The target was the abortive infection protein-like C-terminal domain-containing protein from bacteria.

Target sequence: MADSITAHFRFQMTGARAALAEGPIAEAIEQQITAIENTLESVPDFAFDLSKTLVESVCKTVLADIGQPADPNWDAPKLLRETTNRLSLLPRNHPDPQKARESVEKTIRGLLQTIQGLCELRNNYGLASHGRDTFTARLDLRQATLAAQAADTIVSFLYRIHRDALVQAPGVRVYYEDHTDFNDAFDRTYEVVKFGELELLPSRVLFHADREAYKTALNEFLEREGMNGGDDANANGALE

Starting nanobody sequence: EVQLVESGGGLVQAGGSLRLSCVASGIKSGDLYVAWYRQPPGNERDWVATITEETPYLADSVKGRFTVSRDNAKNTLYLQMNSLEPEDTATYYCWDIVDNIWGQGTLVTVSS

Modelled complex:
Amino acid sequence: MADSITAHFRFQMTGARAALAEGPIAEAIEQQITAIENTLESVPDFAFDLSKTLVESVCKTVLADIGQPADPNWDAPKLLRETTNRLSLLPRNHPDPQKARESVEKTIRGLLQTIQGLCELRNNYGLASHGRDTFTARLDLRQATLAAQAADTIVSFLYRIHRDALVQAPGVRVYYEDHTDFNDAFDRTYEVVKFGELELLPSRVLFHADREAYKTALNEFLEREGMNGGDDANANGALE
Amino acid sequence: EVQLVESGGGLVQAGGSLRLSCVASGIKSGDLYVAWYRQPPGNERDWVATITEETPYLADSVKGRFTVSRDNAKNTLYLQMNSLEPEDTATYYCWDIVDNIWGQGTLVTVSS
Repeated sequence: MADSITAHFRFQMTGARAALAEGPIAEAIEQQITAIENTLESVPDFAFDLSKTLVESVCKTVLADIGQPADPNWDAPKLLRETTNRLSLLPRNHPDPQKARESVEKTIRGLLQTIQGLCELRNNYGLASHGRDTFTARLDLRQATLAAQAADTIVSFLYRIHRDALVQAPGVRVYYEDHTDFNDAFDRTYEVVKFGELELLPSRVLFHADREAYKTALNEFLEREGMNGGDDANANGALE
Repeated sequence: EVQLVESGGGLVQAGGSLRLSCVASGIKSGDLYVAWYRQPPGNERDWVATITEETPYLADSVKGRFTVSRDNAKNTLYLQMNSLEPEDTATYYCWDIVDNIWGQGTLVTVSS
């Protein structure tokens, strides 16, 4: 079993695929991932070029989904920078958000620089490497694999952050464990629900019995918490 | 469903030229991801060519003699074969990289 897998192992963009599986799949992005996976060993130059294209496609998709479509004239570094600027790269309650955000932004830019450096090297010498022999193919495979791995990491991270932001918007999926402050406040307001020896928290009962009522109460709670800082959000969205 | 139809094969004298076409139908939104392969009589299929948006990729055995191009409006991949040699005799196939689908092939015979 394991020896068969090792002998026929094919590279897979498991991070990107896991992130995309959690929501609607953009057909073009899934096709790009499949094309990279199916050509990495046989036509590594082609897979290499597609890895950069994949990062660009995901950035454009994320920007379009948030209503801020990319400028067609942006190059890849600008495109990635604008995408990351518009995403919340850290959990809301991170204890040291400024330094951590800067470090995450540097890491993401470093991964893009890895792809761009490999693309520049290949472009400067690409005509010499477009042909195929066994030795040349092995060298191109290593470079293409590195680019595909970097693309997998970037895409997985950006898309997962994008999906997490969508889930927390009103009217989208919520997870009980993500809202401890609300759950505790709700549970202090209402009494424990008892059936004999079984005790159920009111927040958990609401979450399971009527998910839409739970979301409504959560949204009202978040609005009260946002009232302490809600002037900034309302100034942006509320046209008095 | 994706379907691939190759055409343009035939009998040609050594030194001659042929242009093969691969027309794809059933392509959803997105780019055309298709490659040319060939299978000489009694041998395995060998990769010949593919193209991204602008960048062609060709096997060493055909570099300088073959070119590859695409027409996205027609969902068609072309293989221009010049300076044909008897060793180029093969059935030429399109391969849909995404769906792993092969066309039925078009036979090219290069006579001495």

All structures and binding outcomes described here were predicted by a computer model, and none was measured.

The first design combined the binder mutations Y33D and L58I. Tyr33, in CDR1, had rested against the target's Ala35, Phe46 and Leu50, while Leu58, in CDR2, had no lasting contact. The modelled interaction became much weaker, and the nanobody could not be placed reliably. A likely cause was the exchange of an aromatic ring for a charge beside a nonpolar patch, although L58I may have contributed. The starting nanobody remained the parent sequence.

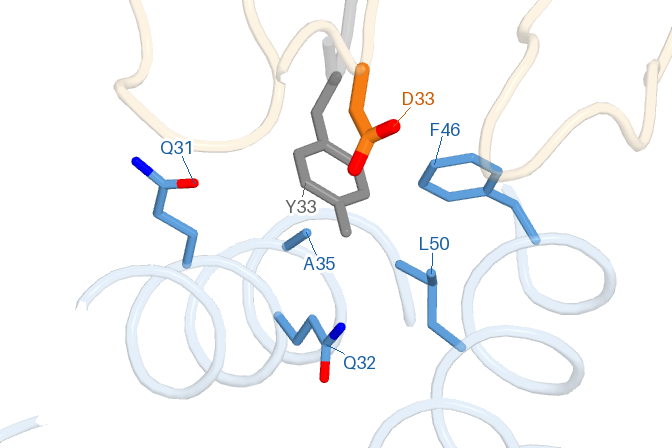
Y33D overlaid on the parent's pose near target Ala35, Phe46 and Leu50, with the old side chain gray, the new one orange and target residues blue. In every panel, a dashed line is a polar contact in that particular model; the text follows the consensus of the predictions, so the two can differ.

The next design paired S29D with L58F. Ser29, in CDR1, had only grazed the target's Glu27 and Gln31, and Leu58 had no steady partner. The result was a weaker modelled interaction. No dependable pose emerged, so repulsion between the new aspartate and target Glu27 was only a possible explanation.

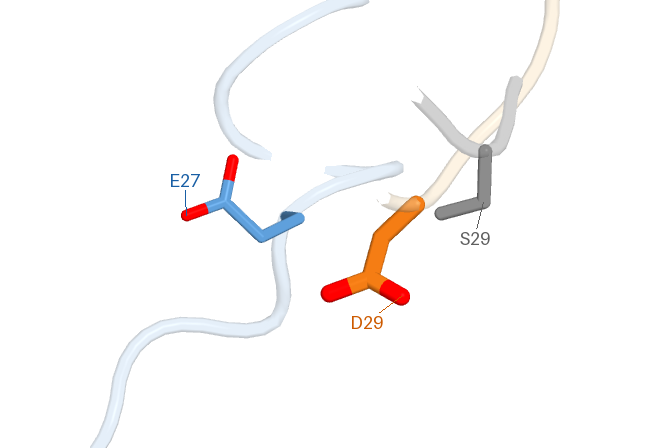
The binder mutation S29D beside target Glu27.

G30Y and Y57L were then tried together. The binder's Gly30 had brushed target Gln31, whereas Tyr57, in CDR2, had lain against target Asp45, Phe46 and Asp49 and hydrogen-bonded to Asp49. The modelled interaction weakened. Tyr30 reached the target's Glu27, but Leu57 retained only Phe46. The added CDR1 contact apparently did not make up for the loss of a ring and hydroxyl that engaged both nonpolar and acidic neighbours.

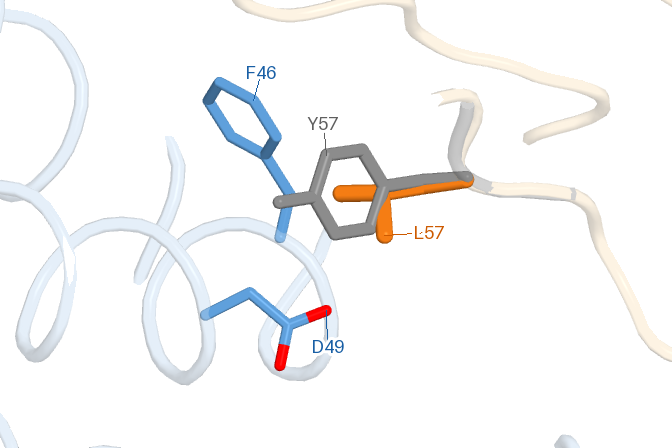
Y57L near target Phe46 and Asp49, with the old binder overlaid on the new pose.

The fourth design introduced two lysines, T55K in CDR2 and N100K in CDR3. Thr55 had made glancing contact with target Asp49, and Asn100 had no consistent contact. The modelled interaction grew stronger. Lys55 formed a salt bridge with Asp49, and Lys100 settled against target Asn38. A long, positive side chain plausibly suited the acidic site better than a short threonine, though the two mutations' contributions could not be separated. Both entered the parent sequence.

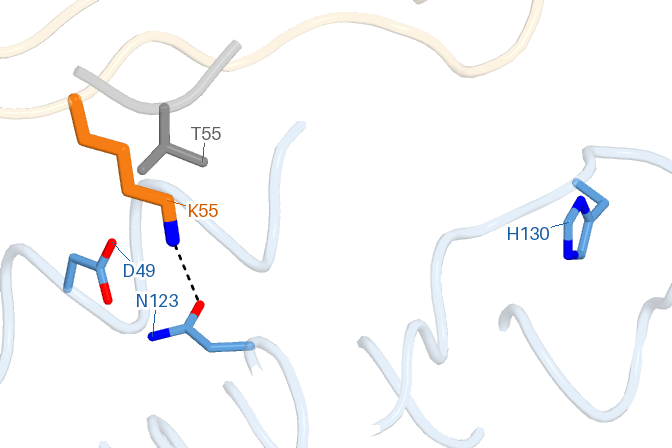
T55K with the target's Asp49, Asn123 and His130.

On this background came I51V and I97N. Ile51, in CDR2, had no stable contact, while Ile97, in CDR3, had nestled among target Ala35, Thr39 and Phe46 and made a backbone hydrogen bond to Asn38. A far weaker modelled interaction followed, with no trustworthy pose. Placing a polar amide in that largely nonpolar site was the likelier cause, but an indirect effect of Val51 could not be excluded.

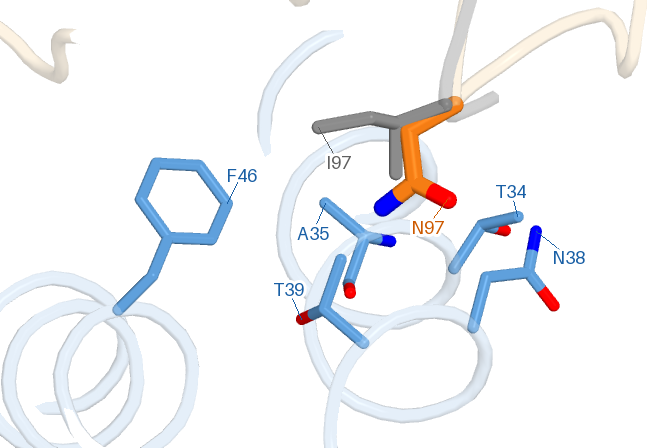
I97N overlaid on the parent's pose among target Ala35, Asn38, Thr39 and Phe46.

The sixth design altered CDR1 with S29D and Y33I. In the parent sequence, Ser29 now hydrogen-bonded to target Gln31, and Tyr33 still covered target Ala35, Phe46 and Leu50. The pair weakened the modelled interaction greatly and left the binding geometry uncertain. Hydrophobicity alone may have been insufficient at position 33, since isoleucine lacks a ring's broad face, but S29D had also appeared in an earlier weakened design.

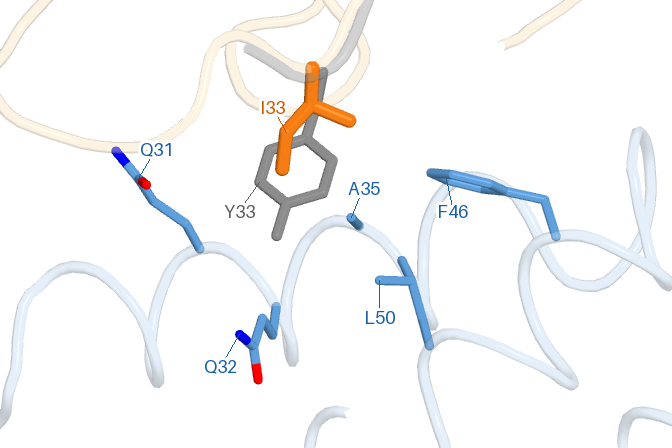
Y33I facing the target's Gln31, Ala35, Phe46 and Leu50.

S29Y and I97F added two aromatic rings to the binder. They replaced the serine bonded to target Gln31 and the isoleucine seated against target Ala35, Thr39 and Phe46. The modelled interaction was much weaker. Tyr29 leaned on Gln31, and Phe97 kept the backbone bond to Asn38 but lost Ala35. Elsewhere, binder Tyr33 parted from target Phe46, and binder Val98 from target Thr34, suggesting that the added bulk disturbed the neighbouring fit.

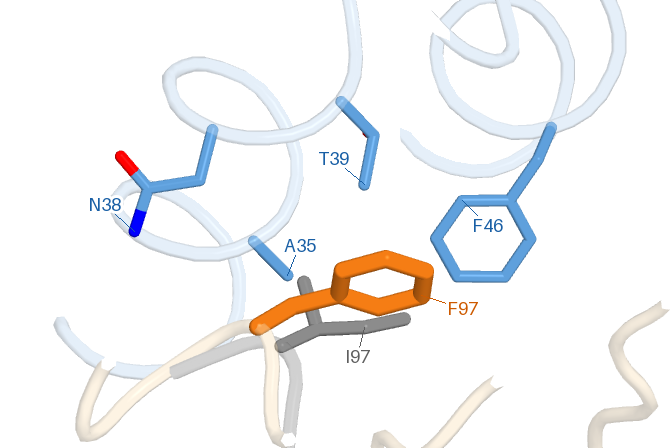
I97F amid target Ala35, Asn38, Thr39 and Phe46.

Two CDR3 mutations, V98S and K100F, made up the eighth design. Val98 had touched the target's Gln31 and Thr34, and Lys100 its Asn38. The modelled interaction weakened sharply, and no reliable arrangement of the complex was found. Serine offers less nonpolar surface than valine, and phenylalanine is more rigid and less polar than lysine, so either change could have unsettled the loop.

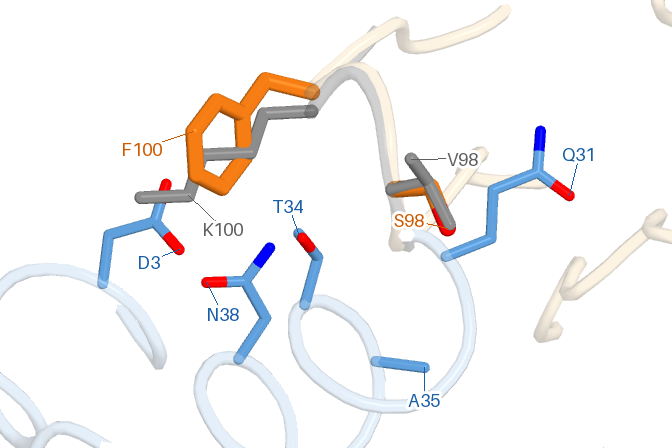
V98S and K100F overlaid on the parent's pose near target Gln31, Thr34 and Asn38.

E53Q and V98L followed. Glu53, in CDR2, had no persistent contact, and Val98 had lain against target Gln31 and Thr34. This design gave a stronger modelled interaction. Gln53 still had no steady partner, while Leu98 kept both of valine's contacts and added target Ala35. The longer side chain probably covered the target helix more fully, although removing a negative charge near an acidic target might also have helped. Both mutations were carried into the parent sequence.

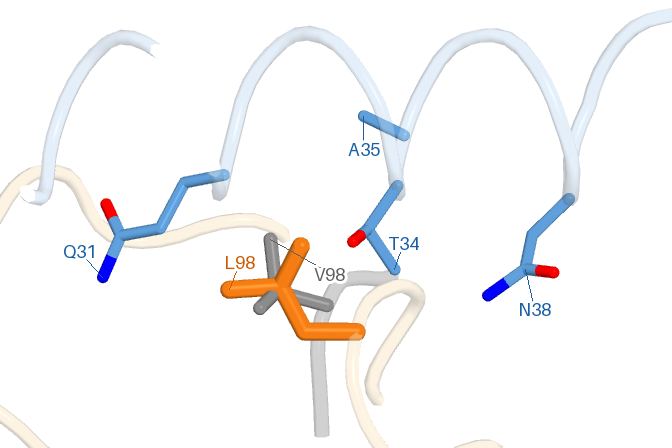
V98L alongside target Gln31, Thr34, Ala35 and Asn38.

The tenth design carried Y57M and L98S. The binder's Tyr57 had engaged target Asp45, Phe46 and Asp49, and its Leu98 had spanned target Gln31, Thr34 and Ala35. The modelled interaction became far weaker, and new contacts could not be assigned with confidence. Removing a hydrogen-bonding ring from CDR2 and a nonpolar side chain from CDR3 probably loosened two parts of the interface at once.

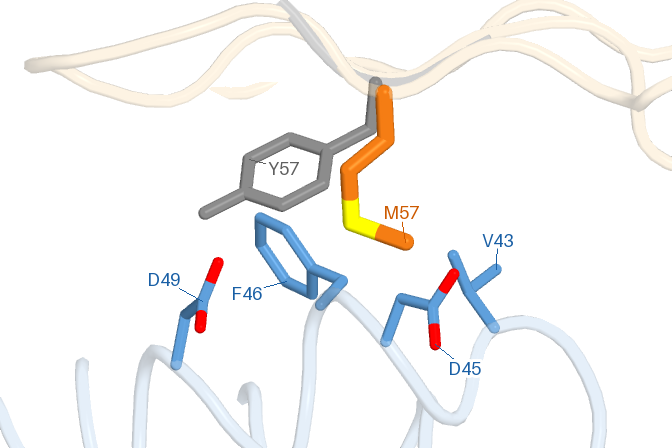
Y57M overlaid on the parent's pose beside target Val43, Asp45, Phe46 and Asp49.

Next, S29Y was combined with I97L. Binder Ser29 by then had a hydrogen bond to target Glu27 and a backbone bond to Gln31, and Ile97 still sat against target Ala35, Thr39 and Phe46. A large weakening of the modelled interaction resulted. Tyr29 merely skimmed the serine's partners, and Leu97 lost Ala35 while keeping its backbone bond to Asn38. Binder Tyr33 and Trp95 also lost target Phe46 and Asn38, respectively. The site seemed to prefer isoleucine's branching, but both the leucine and phenylalanine variants carried S29Y, which could share the blame.

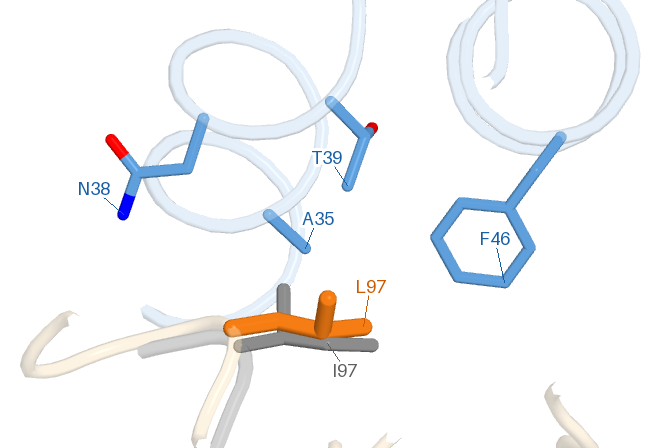
I97L with the target's Ala35, Asn38, Thr39 and Phe46.

The twelfth design placed G30A and Y33E in CDR1. Gly30 had lightly touched target Gln31, and Tyr33 had rested on target Ala35 and Phe46. The modelled interaction came out much weaker, without a well-defined pose. As with aspartate at position 33, a carboxylate was probably costly to bury against nonpolar residues, though the loss of glycine's flexibility may have mattered too.

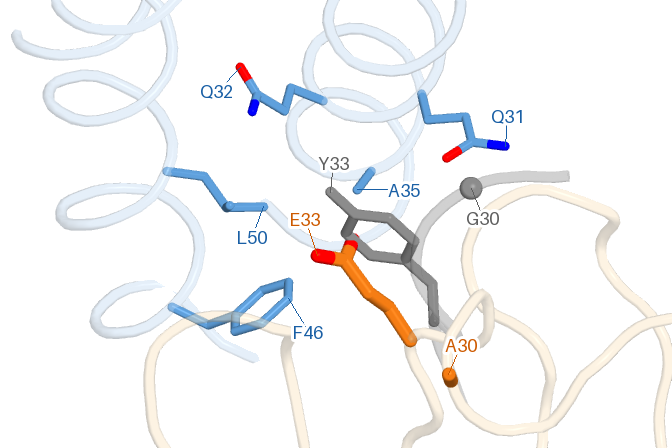
Y33E and G30A overlaid on the parent's pose near target Gln31, Ala35, Phe46 and Leu50.

G30D was then paired with the reversion L98V. Gly30 had sat at the fringe of target Gln31, and Leu98 had covered target Gln31, Thr34 and Ala35. Together they made the modelled interaction weaker. Asp30 found no steady partner, Val98 gave up Ala35, and binder Ser29 lost its hydrogen bond to target Glu27. This was consistent with a benefit from leucine's reach, though the disturbance in CDR1 offered a second explanation.

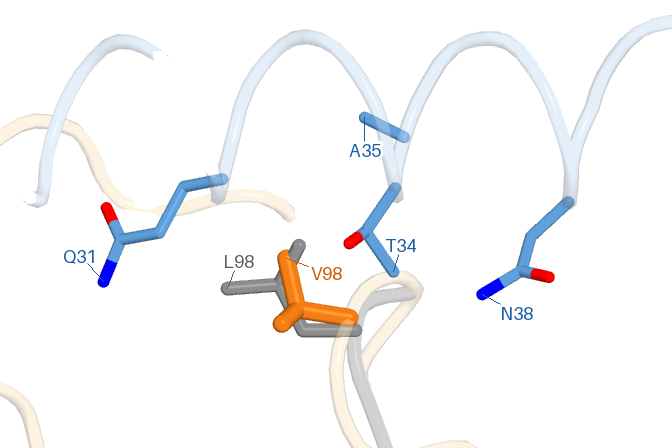
L98V next to target Gln31, Thr34, Ala35 and Asn38.

In the fourteenth design, L98V accompanied Y33W. Tyr33 had contacted target Ala35 and Phe46, and Leu98 target Gln31, Thr34 and Ala35. The modelled interaction was weaker than that of the parent sequence. Trp33 spread over target Gln31, Gln32, Ala35, Phe46 and Leu50 and hydrogen-bonded to Gln31, while Val98 held only Gln31. The larger ring's contacts did not explain the decline, which may have reflected the shorter side chain at position 98 or a cost of accommodating tryptophan.

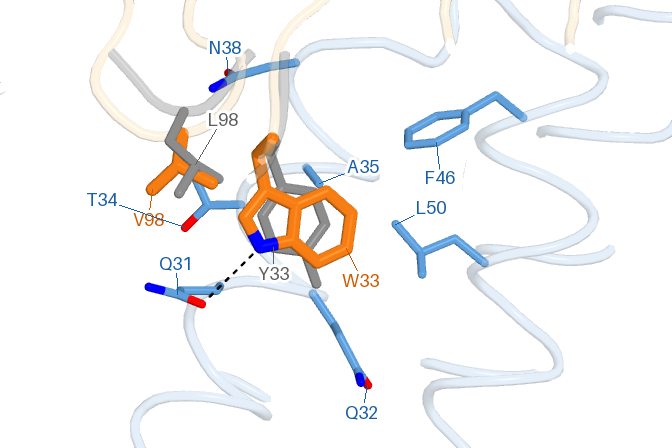
Y33W and L98V with target Gln31, Gln32, Thr34, Ala35, Phe46 and Leu50.

Another design joined S29N to Y57M. Ser29 had bonded to the target's Glu27 and Gln31, and Tyr57 to its Asp49 while lying across Asp45 and Phe46. The modelled interaction lost strength. Asn29 scarcely reached the serine's partners, and Met57 preserved the packing without the hydrogen bond. Target Asn38 gained a backbone bond from binder Leu98 but lost its contact with binder Trp95. The missing polar bonds at positions 29 and 57 were a plausible cause.

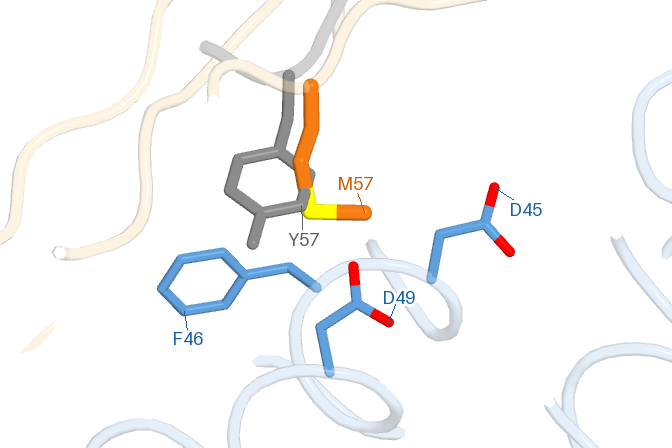
Y57M against target Asp45, Phe46 and Asp49.

The sixteenth design combined T52F in CDR2 with D99T in CDR3. Thr52 had touched target Phe46, and Asp99 had no regular contact. The modelled interaction strengthened. Phe52 reached both Phe46 and Leu50 of the target, Thr99 had no steady partner, and binder Ser29 lost its bond to target Glu27. Fuller coverage of the nonpolar patch was the likely benefit, although removing an acidic side chain may have contributed. Both mutations were kept.

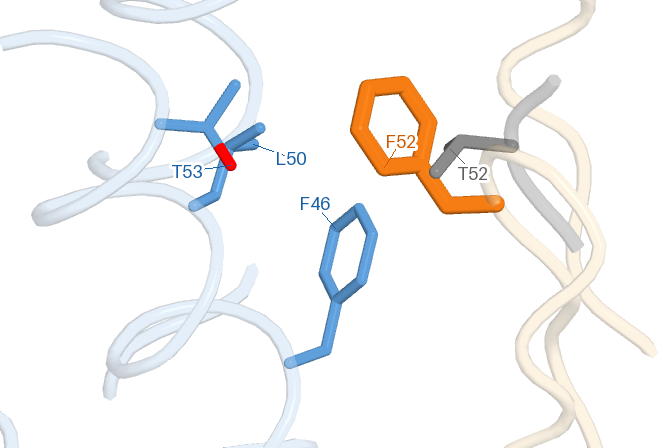
T52F beside target Phe46, Leu50 and Thr53.

This design was the best overall. It carried T52F, E53Q, T55K, V98L, D99T and N100K, and its modelled interaction was far stronger than that of the starting nanobody, with a confidently predicted interface.

Final sequence: EVQLVESGGGLVQAGGSLRLSCVASGIKSGDLYVAWYRQPPGNERDWVATIFQEKPYLADSVKGRFTVSRDNAKNTLYLQMNSLEPEDTATYYCWDILTKIWGQGTLVTVSS

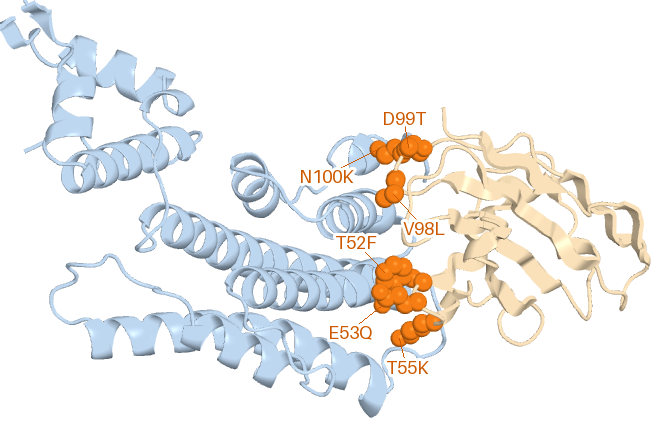
The whole final complex, with the target pale blue, the binder pale orange and the side chains that differ from the start as orange spheres.

The predictions favored a binder that surrounded the target's Phe46 and the nearby Ala35 and Leu50 with well-fitted side chains. Tyr33, Thr50, Phe52, Tyr57 and Ile97 of the binder all converged on that phenylalanine. The preferred designs had tyrosine at position 33, an aromatic ring at 52, isoleucine at 97 and leucine at 98, where it ran along target Gln31, Thr34 and Ala35. Target Asp49 was best served by a positive charge at binder position 55 and a tyrosine hydroxyl at 57. Target Asn38 took a backbone hydrogen bond from Ile97 and contacts from Trp95 and Lys100, although that lysine lay close to the like-charged target Arg10. In the binder's framework, Tyr37 hydrogen-bonded to target Ser42 and Trp47 rested on target Val43.

Because the mutations came in pairs, these individual preferences remained inferences. With that caution, the predictions disfavored acidic residues at binder positions 29, 30 and 33, the tested replacements of Ser29, Tyr33, Tyr57 and Ile97, and smaller or polar side chains at 98. They favored keeping the existing core and extending nonpolar coverage and complementary charge around it.